Target, the small ribosomal subunit protein bS16 from Bdellovibrionota: MAVSIRLSRQGAKKHPQYLIVAVDSQSKRDGEYLEKLGHYYPKAKTQAEKIEINAEALKAWQAKGAQLSQTVGQLVKTLAK

Starting binder, a nanobody: QVQLVESGGGLVQAGGSLRLSCAASGRTDSALAEGWFRQAPGKEREFVAVVLLIGGSTDYAHSVKGRFTISRDNAKNTVYLQMNSLKPEDTAVYYCAVFMLDSSGKLRWYWGQGTQVTVSS

Computed backbone of the complex, before any changes:
Amino acid sequence: MAVSIRLSRQGAKKHPQYLIVAVDSQSKRDGEYLEKLGHYYPKAKTQAEKIEINAEALKAWQAKGAQLSQTVGQLVKTLAK
Amino acid sequence: QVQLVESGGGLVQAGGSLRLSCAASGRTDSALAEGWFRQAPGKEREFVAVVLLIGGSTDYAHSVKGRFTISRDNAKNTVYLQMNSLKPEDTAVYYCAVFMLDSSGKLRWYWGQGTQVTVSS
Repeated sequence: MAVSIRLSRQGAKKHPQYLIVAVDSQSKRDGEYLEKLGHYYPKAKTQAEKIEINAEALKAWQAKGAQLSQTVGQLVKTLAK
Repeated sequence: QVQLVESGGGLVQAGGSLRLSCAASGRTDSALAEGWFRQAPGKEREFVAVVLLIGGSTDYAHSVKGRFTISRDNAKNTVYLQMNSLKPEDTAVYYCAVFMLDSSGKLRWYWGQGTQVTVSS
């Protein structure tokens, strides 16, 4: 089982919000995930408020070989600039 | 509490090379990315390079692509910046930085004290 860390769309069109989730990389079904890891709020006013991740859960998935999706990887790189 | 210690800076002739090191200690197991920034006198601090700790993907400022390489030694908890084909405009204080989750789960930058790189013409 290959696990990916992805964004899952939640909020309304004018107020997008995302869950940060661990999913089976081969799953095609929206809304199904192995674990919710946190949230991404693109409209938040500060960088610190934009993203919230359970550090222990993320570390545990990384230890099992989970990879960041291209979208999540790019998000982290953008926030880190 | 995380501490970052840069080393490897110095004076080098244009066209030369330097390798910067950044040793991290303390609580670094929640880090998502590590990187390098630089600040020349009278200018704002600018992004240089970043590496993701999950997956190892990298990115670079346009001005250094092809000349600088960021890498990490996980066993030593150390990140490196290999700087080749140095130009006088690369002269700056170089800062190591780690992008990690604080206790509330929010991402924050933690900075080192910087190391001077001076490239003479």

The site spans the target's strands around Ile53 and Leu68 and its neighboring helices, with hydrophobic side chains bordered by lysines and glutamines. Numbering is sequential along each chain and follows no antibody scheme. Residues belong to the binder unless marked as the target's. All structures and outcomes are computed, and none has been confirmed by experiment.

The first variant is p.Asp59Val/p.Phe99His/p.Leu101Ile. Asp59 forms a salt bridge with target Lys81, Phe99 rests on target Leu79 and Ala80, and Leu101 meets target Ile53 and Ala55. The combination is predicted to reduce affinity relative to the start. No reliable pose emerges, perhaps because a charge pair disappears while a hydrophobic contact turns polar.

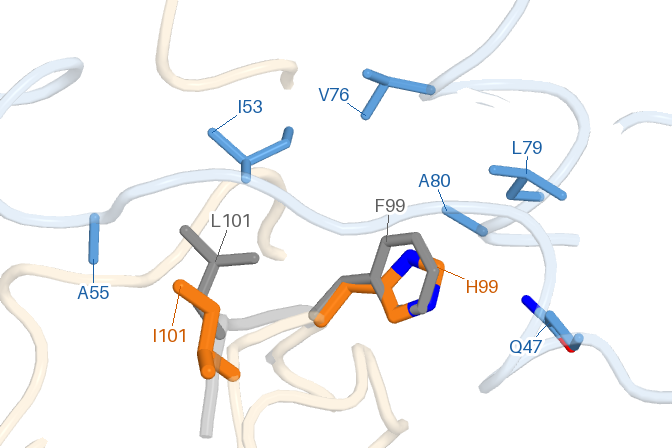
p.Phe99His/p.Leu101Ile overlaid on the earlier pose near target Ile53, Ala55, Leu79 and Ala80, with old side chains gray, new ones orange and target residues blue. Here and below, any dashes link polar atoms that lie close in one sampled model; some don't hold up in repeat predictions, and the text doesn't count them.

In p.Ser57Phe/p.Thr58Asp, both original residues face target Lys77, which Ser57 hydrogen-bonds and Thr58 only grazes. With these mutations, binding is likely to be poorer. The placement is uncertain, but phenylalanine cannot supply serine's side-chain hydrogen bond.

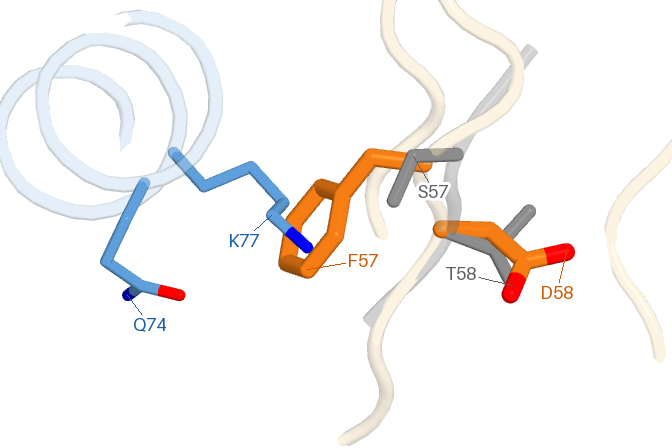
p.Ser57Phe/p.Thr58Asp overlaid on the earlier pose beside target Gln74 and Lys77.

The variant p.Leu101Pro/p.Gly105Asn alters CDR3, where Leu101 touches target Ile53 and Ala55 and Gly105 pairs backbone to backbone with that Ile53. Once it is adopted, the binder is predicted to bind more tightly, making it the running best. Those contacts survive, and Asn105 adds packing on target Ile53. Proline may also stiffen the loop in a useful shape.

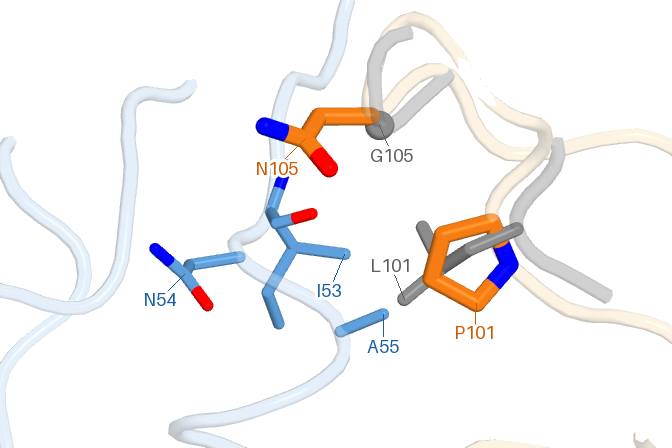
p.Leu101Pro/p.Gly105Asn with target Ile53, Asn54 and Ala55.

Next, p.Leu52Phe/p.Phe99Trp enlarges two residues on one target helix: Leu52 covers its Gly73, Val76 and Lys77, and Phe99 its Val76, Leu79 and Ala80. The pair weakens modelled binding. Phe52 trades target Lys77 for Leu68, while Trp99 keeps only target Val76, suggesting that the larger rings fit this surface less well.

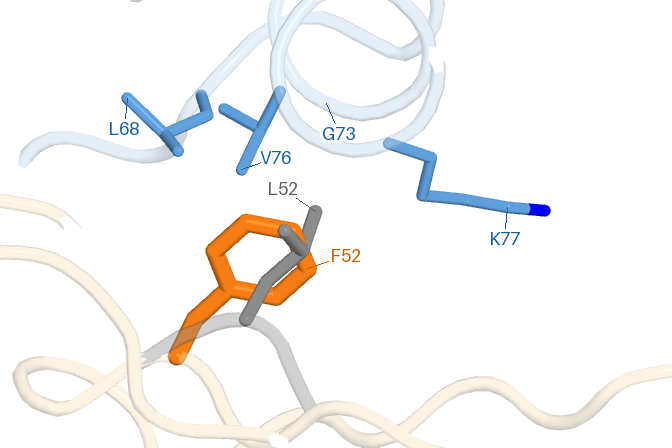
p.Leu52Phe with target Leu68, Gly73, Val76 and Lys77.

In p.Gly55Tyr/p.Phe99Ile, a glycine that skims target Gln67 changes along with the helix-facing Phe99. The predicted verdict is strongly unfavorable, with no dependable pose. Tyrosine may strain the CDR2 turn, and isoleucine may cover too little of the helix.

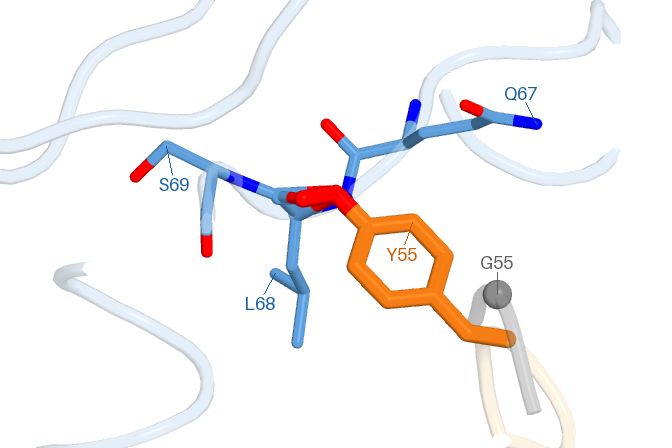
p.Gly55Tyr near target Gln67, Leu68 and Ser69.

The variant p.Phe99Val/p.Leu107Trp shrinks Phe99 on the helix and enlarges Leu107, which lies on target Ile51 and Ile53. It is predicted to reduce affinity sharply. The complex cannot be modelled with confidence; a gap at one site and crowding at the other are plausible.

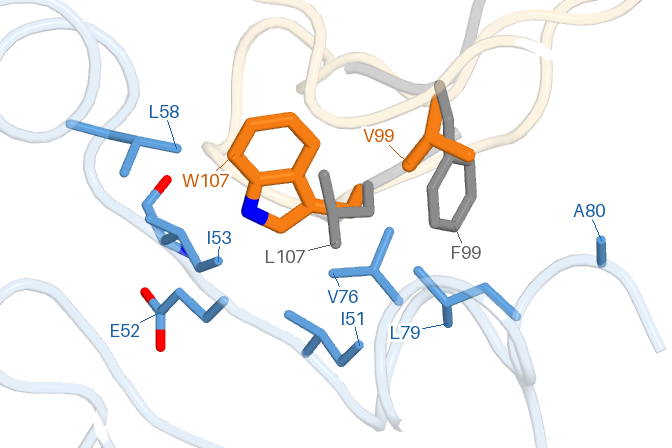
p.Phe99Val/p.Leu107Trp with target Ile51, Ile53, Val76, Leu79 and Ala80.

In CDR1, p.Asp29Tyr/p.Ser30Asp replaces the salt-bridge partner of target Lys59 and a serine touching target Ala55. Binding is expected to be poorer. Tyr29 hardly reaches the lysine, Asp30 stays on the alanine, and Leu32 leaves target Leu58 and Val76 for Ile53. Moving the acid along the loop apparently does not replace the charge pair.

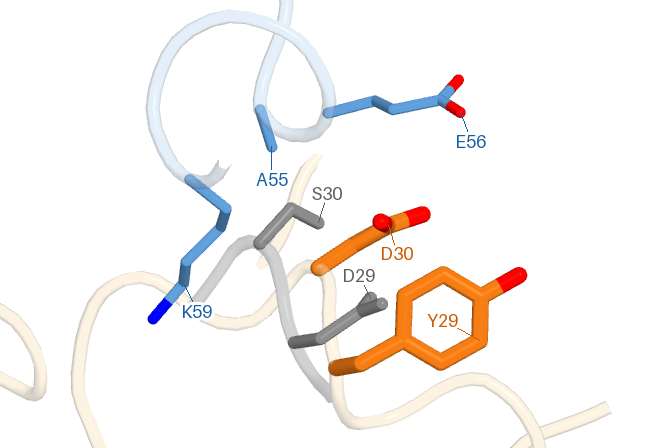
p.Asp29Tyr/p.Ser30Asp with target Ala55, Glu56 and Lys59.

The variant p.Leu53Val/p.Asp59Glu/p.Leu107Phe changes Leu53, which has no stable contact, Asp59, paired with target Lys81, and Leu107, on the target's strand isoleucines. The binder is predicted to bind far more loosely. No convincing pose remains to explain this, though size may matter even where charge and hydrophobicity are conserved.

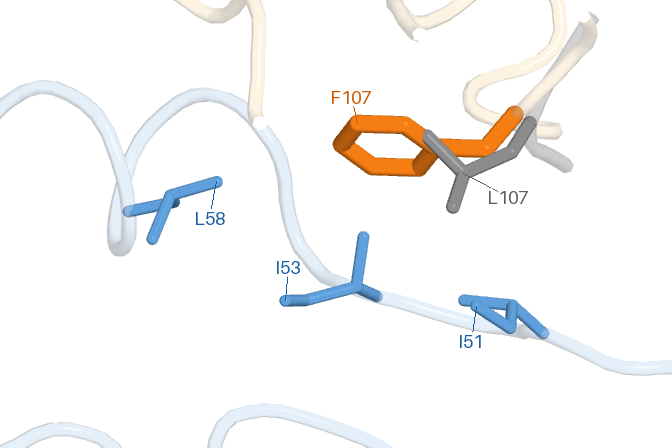
p.Leu107Phe with target Ile51, Ile53 and Leu58.

In p.Ala31Ile/p.Lys106Pro/p.Trp109His, Ala31 brushes target Gln62, Lys106 lies against target Glu52, and Trp109 against target Ala80. Together the mutations strengthen predicted binding and are carried forward. Ile31 makes a backbone hydrogen bond to target Lys59, Pro106 contacts target Ala48 and Ile51, and His109 keeps the Ala80 contact while hydrogen-bonding to that residue's backbone. These gains seem to outweigh the loss of Asp29's salt bridge.

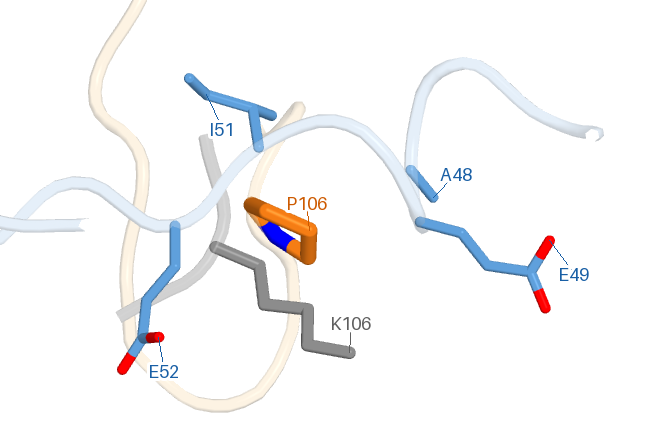
p.Lys106Pro with target Ala48, Ile51 and Glu52.

The variant p.Leu32Phe/p.Ile54Met/p.Pro106Glu changes Leu32 (on target Ile53, Ala55, Lys59 and Val76), Ile54 (on target Leu58, Lys59, Gln62 and Leu68) and Pro106 (on target Ala48 and Ile51). The computed verdict is unfavorable. Phe32 touches only target Ile53 and Leu58, Met54 shifts toward target Gln67, and Glu106 loses target Ile51. Reduced hydrophobic packing is a likely cause.

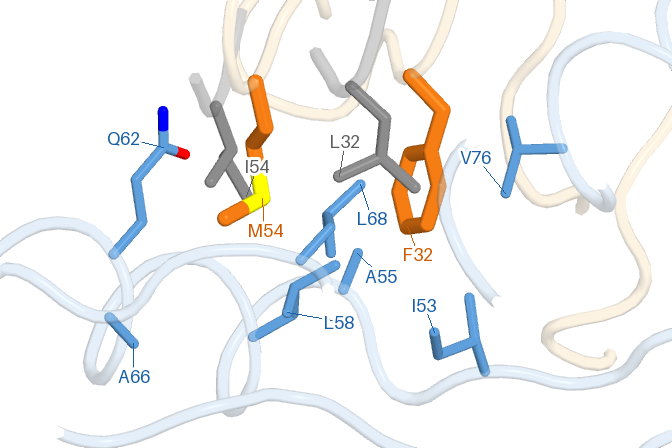
p.Leu32Phe/p.Ile54Met with target Ile53, Leu58, Gln62, Leu68 and Val76.

With p.Leu32Arg/p.Leu52Asn/p.Ser57Lys, the two leucines on target Val76 change, as does the serine bonded to target Lys77. This is predicted to cut affinity severely, and no credible pose is found. Polar groups probably suit the hydrophobic patch badly, and the new positive charges may repel the target's lysines.

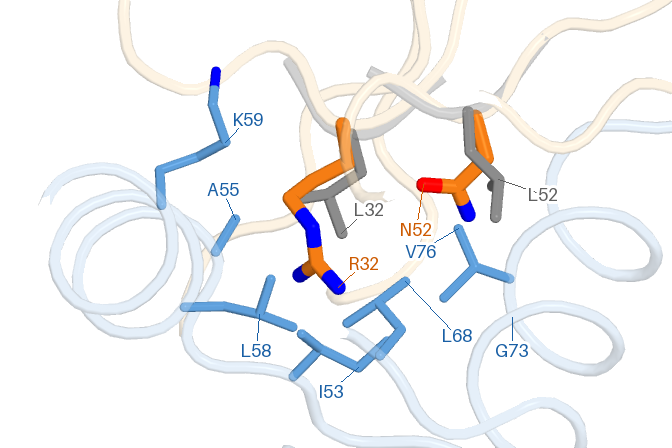
p.Leu32Arg/p.Leu52Asn overlaid on the earlier pose near target Leu58, Lys59, Gly73 and Val76.

The variant p.Ser57Asp/p.Phe99Leu alters that same serine at target Lys77 and the ring on target Val76, Leu79 and Ala80. Binding is likely to be poorer. Asp57 gains a salt bridge with the lysine, but Leu99 and Leu32 both lose target Val76, which may cost more than the charge pair returns.

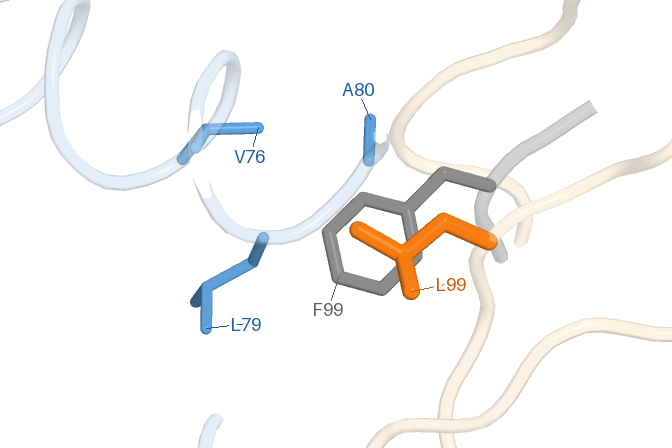
p.Phe99Leu with target Val76, Leu79 and Ala80.

In p.Phe99Asp/p.Pro101Val/p.Pro106Leu, CDR3 gives up its helix-facing ring, the proline on target Ala55, and the proline on target Ala48 and Ile51. The binder is expected to bind much more loosely. Its pose is unresolved, but a charge against hydrophobic residues and a more flexible loop could both contribute.

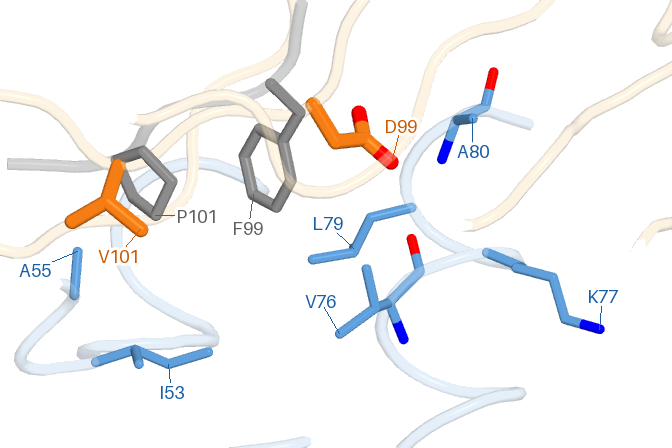
p.Phe99Asp/p.Pro101Val with target Ala55, Val76, Leu79 and Ala80.

The variant p.Asp29Tyr/p.Ile31Leu/p.Gly55Asp changes Asp29, now only grazing target Lys59, Ile31, backbone-bonded to that lysine, and Gly55, which has no lasting contact. It greatly weakens predicted binding. Leu31 keeps the bond, Tyr29 adds one to the same lysine and touches target Glu56, and Asp55 skims target Leu68. Thr58 loses a backbone bond to target Lys77, but the contacts do not explain so large a drop.

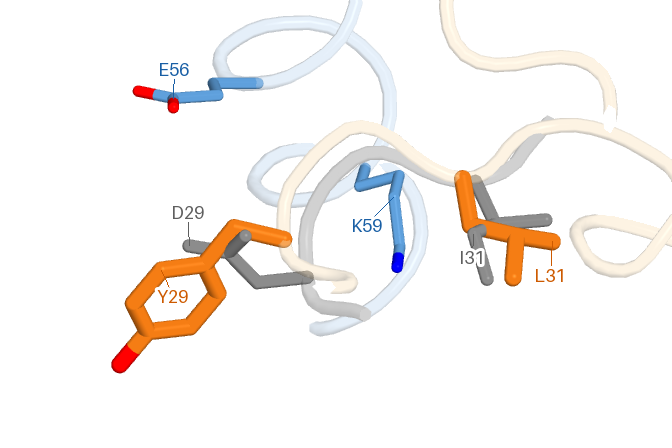
p.Asp29Tyr/p.Ile31Leu with target Glu56 and Lys59.

In p.Glu34Met/p.Ile54Ser/p.Ser57Asp, Glu34 has no regular partner, Ile54 lies across target Leu58, Lys59, Gln62 and Leu68, and Ser57 bonds to target Lys77. The predicted verdict is favorable, and this becomes the running best. Met34 stays clear of the target, Ser54 hydrogen-bonds to the backbone of target Leu68, and Asp57 bonds to target Gln74 while forming a salt bridge with target Lys77. Asp29 also regains its salt bridge. Polar pairing appears to suit this edge, and the gain with Asp57 present casts suspicion on Leu99 in the earlier pairing.

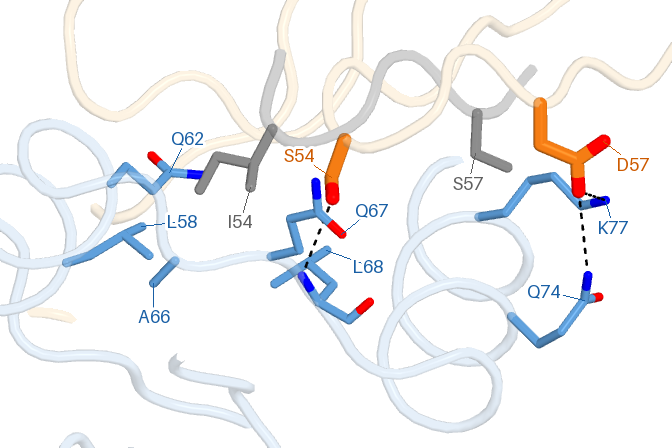
p.Ile54Ser/p.Ser57Asp with target Gln62, Leu68, Gln74 and Lys77.

The variant p.Ala33Tyr/p.Asn105Thr/p.His109Leu changes Ala33, just reaching target Ala80, Asn105, bonded to the backbones of target Ile53 and Ala55, and His109, bonded to the backbone of target Ala80. It is predicted to lower affinity greatly, leaving no trustworthy pose. Tyrosine may crowd the helix, and leucine cannot make histidine's hydrogen bond.

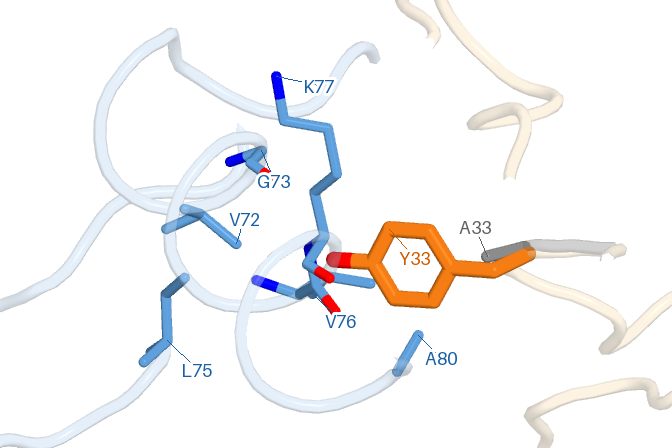
p.Ala33Tyr overlaid on the earlier pose near target Gly73, Val76, Lys77 and Ala80.

In p.Asp29Arg/p.Ile31Tyr/p.Asn105Pro, Asp29 pairs with target Lys59, Ile31 brushes target Gln62, and Asn105 holds the backbone of target Ile53. Binding is expected to be far poorer. The pose shifts: Arg29 moves to target Ala63, Tyr31 backbone-bonds to target Gln62, Pro105 makes no stable contact, and Phe99 loses target Val76 and Leu79. Charge reversal and proline's lack of a backbone NH may each release an anchor.

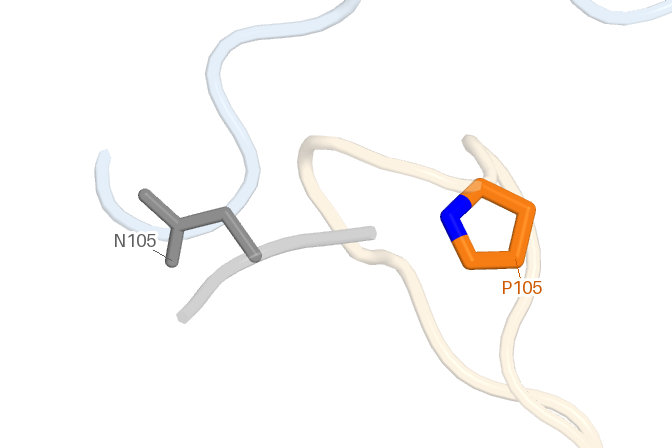
p.Asn105Pro, with the earlier binder overlaid on the new pose and no target residue close enough to draw.

The variant p.Asn105Gly/p.Pro106Asn changes Asn105, spread along target Ile53 to Ala55, and Pro106, on target Ala48 and Glu52. The binder is predicted to bind more tightly, and both mutations are kept. Gly105 retains only the backbone bond to target Ile53, Asn106 scarcely touches target Ala48, and Leu107 swaps a backbone bond with target Ile51 for one with target Gln47. The contacts offer no clear explanation, though the loop may settle more easily.

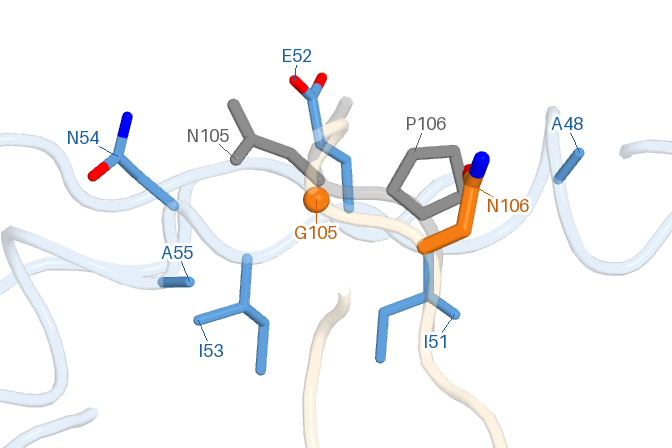
p.Asn105Gly/p.Pro106Asn with target Ala48, Glu52, Ile53 and Ala55.

That variant is the overall best, with a confidently modelled interface and much stronger predicted binding than the start. Its net changes are p.Ala31Ile/p.Glu34Met/p.Ile54Ser/p.Ser57Asp/p.Leu101Pro/p.Lys106Asn/p.Trp109His.

Final sequence: QVQLVESGGGLVQAGGSLRLSCAASGRTDSILAMGWFRQAPGKEREFVAVVLLSGGDTDYAHSVKGRFTISRDNAKNTVYLQMNSLKPEDTAVYYCAVFMPDSSGNLRHYWGQGTQVTVSS

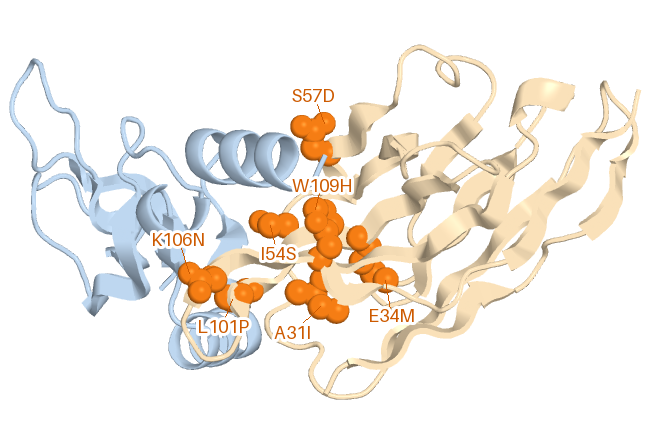
The final complex, with the target pale blue, the binder pale orange and side chains that differ from the start as orange spheres.

Because no mutation is tested alone, the lessons are inferences. The predictions favor a closely fitted hydrophobic center: Phe99 on target Val76, Leu79 and Ala80, Leu32 and Leu52 around target Val76, and Leu107 on target Ile51 and Ile53. Every variant replacing one of these fares worse, whether the substitute is larger, smaller or polar.

Around that center, they favor Asp57 and Asp59 opposite target Lys77 and Lys81, and hydrogen bonds from Ser54 and His109 to the backbone at target Leu68 and Ala80. In CDR3 they favor Pro101 on target Ala55, with glycine or asparagine at 105 preserving the backbone bond to target Ile53. Asp29 near target Lys59 is worth keeping, although its salt bridge comes and goes. The changes to avoid are added bulk at 33 or 55, proline or threonine at 105, and new positive charges facing the target's lysines.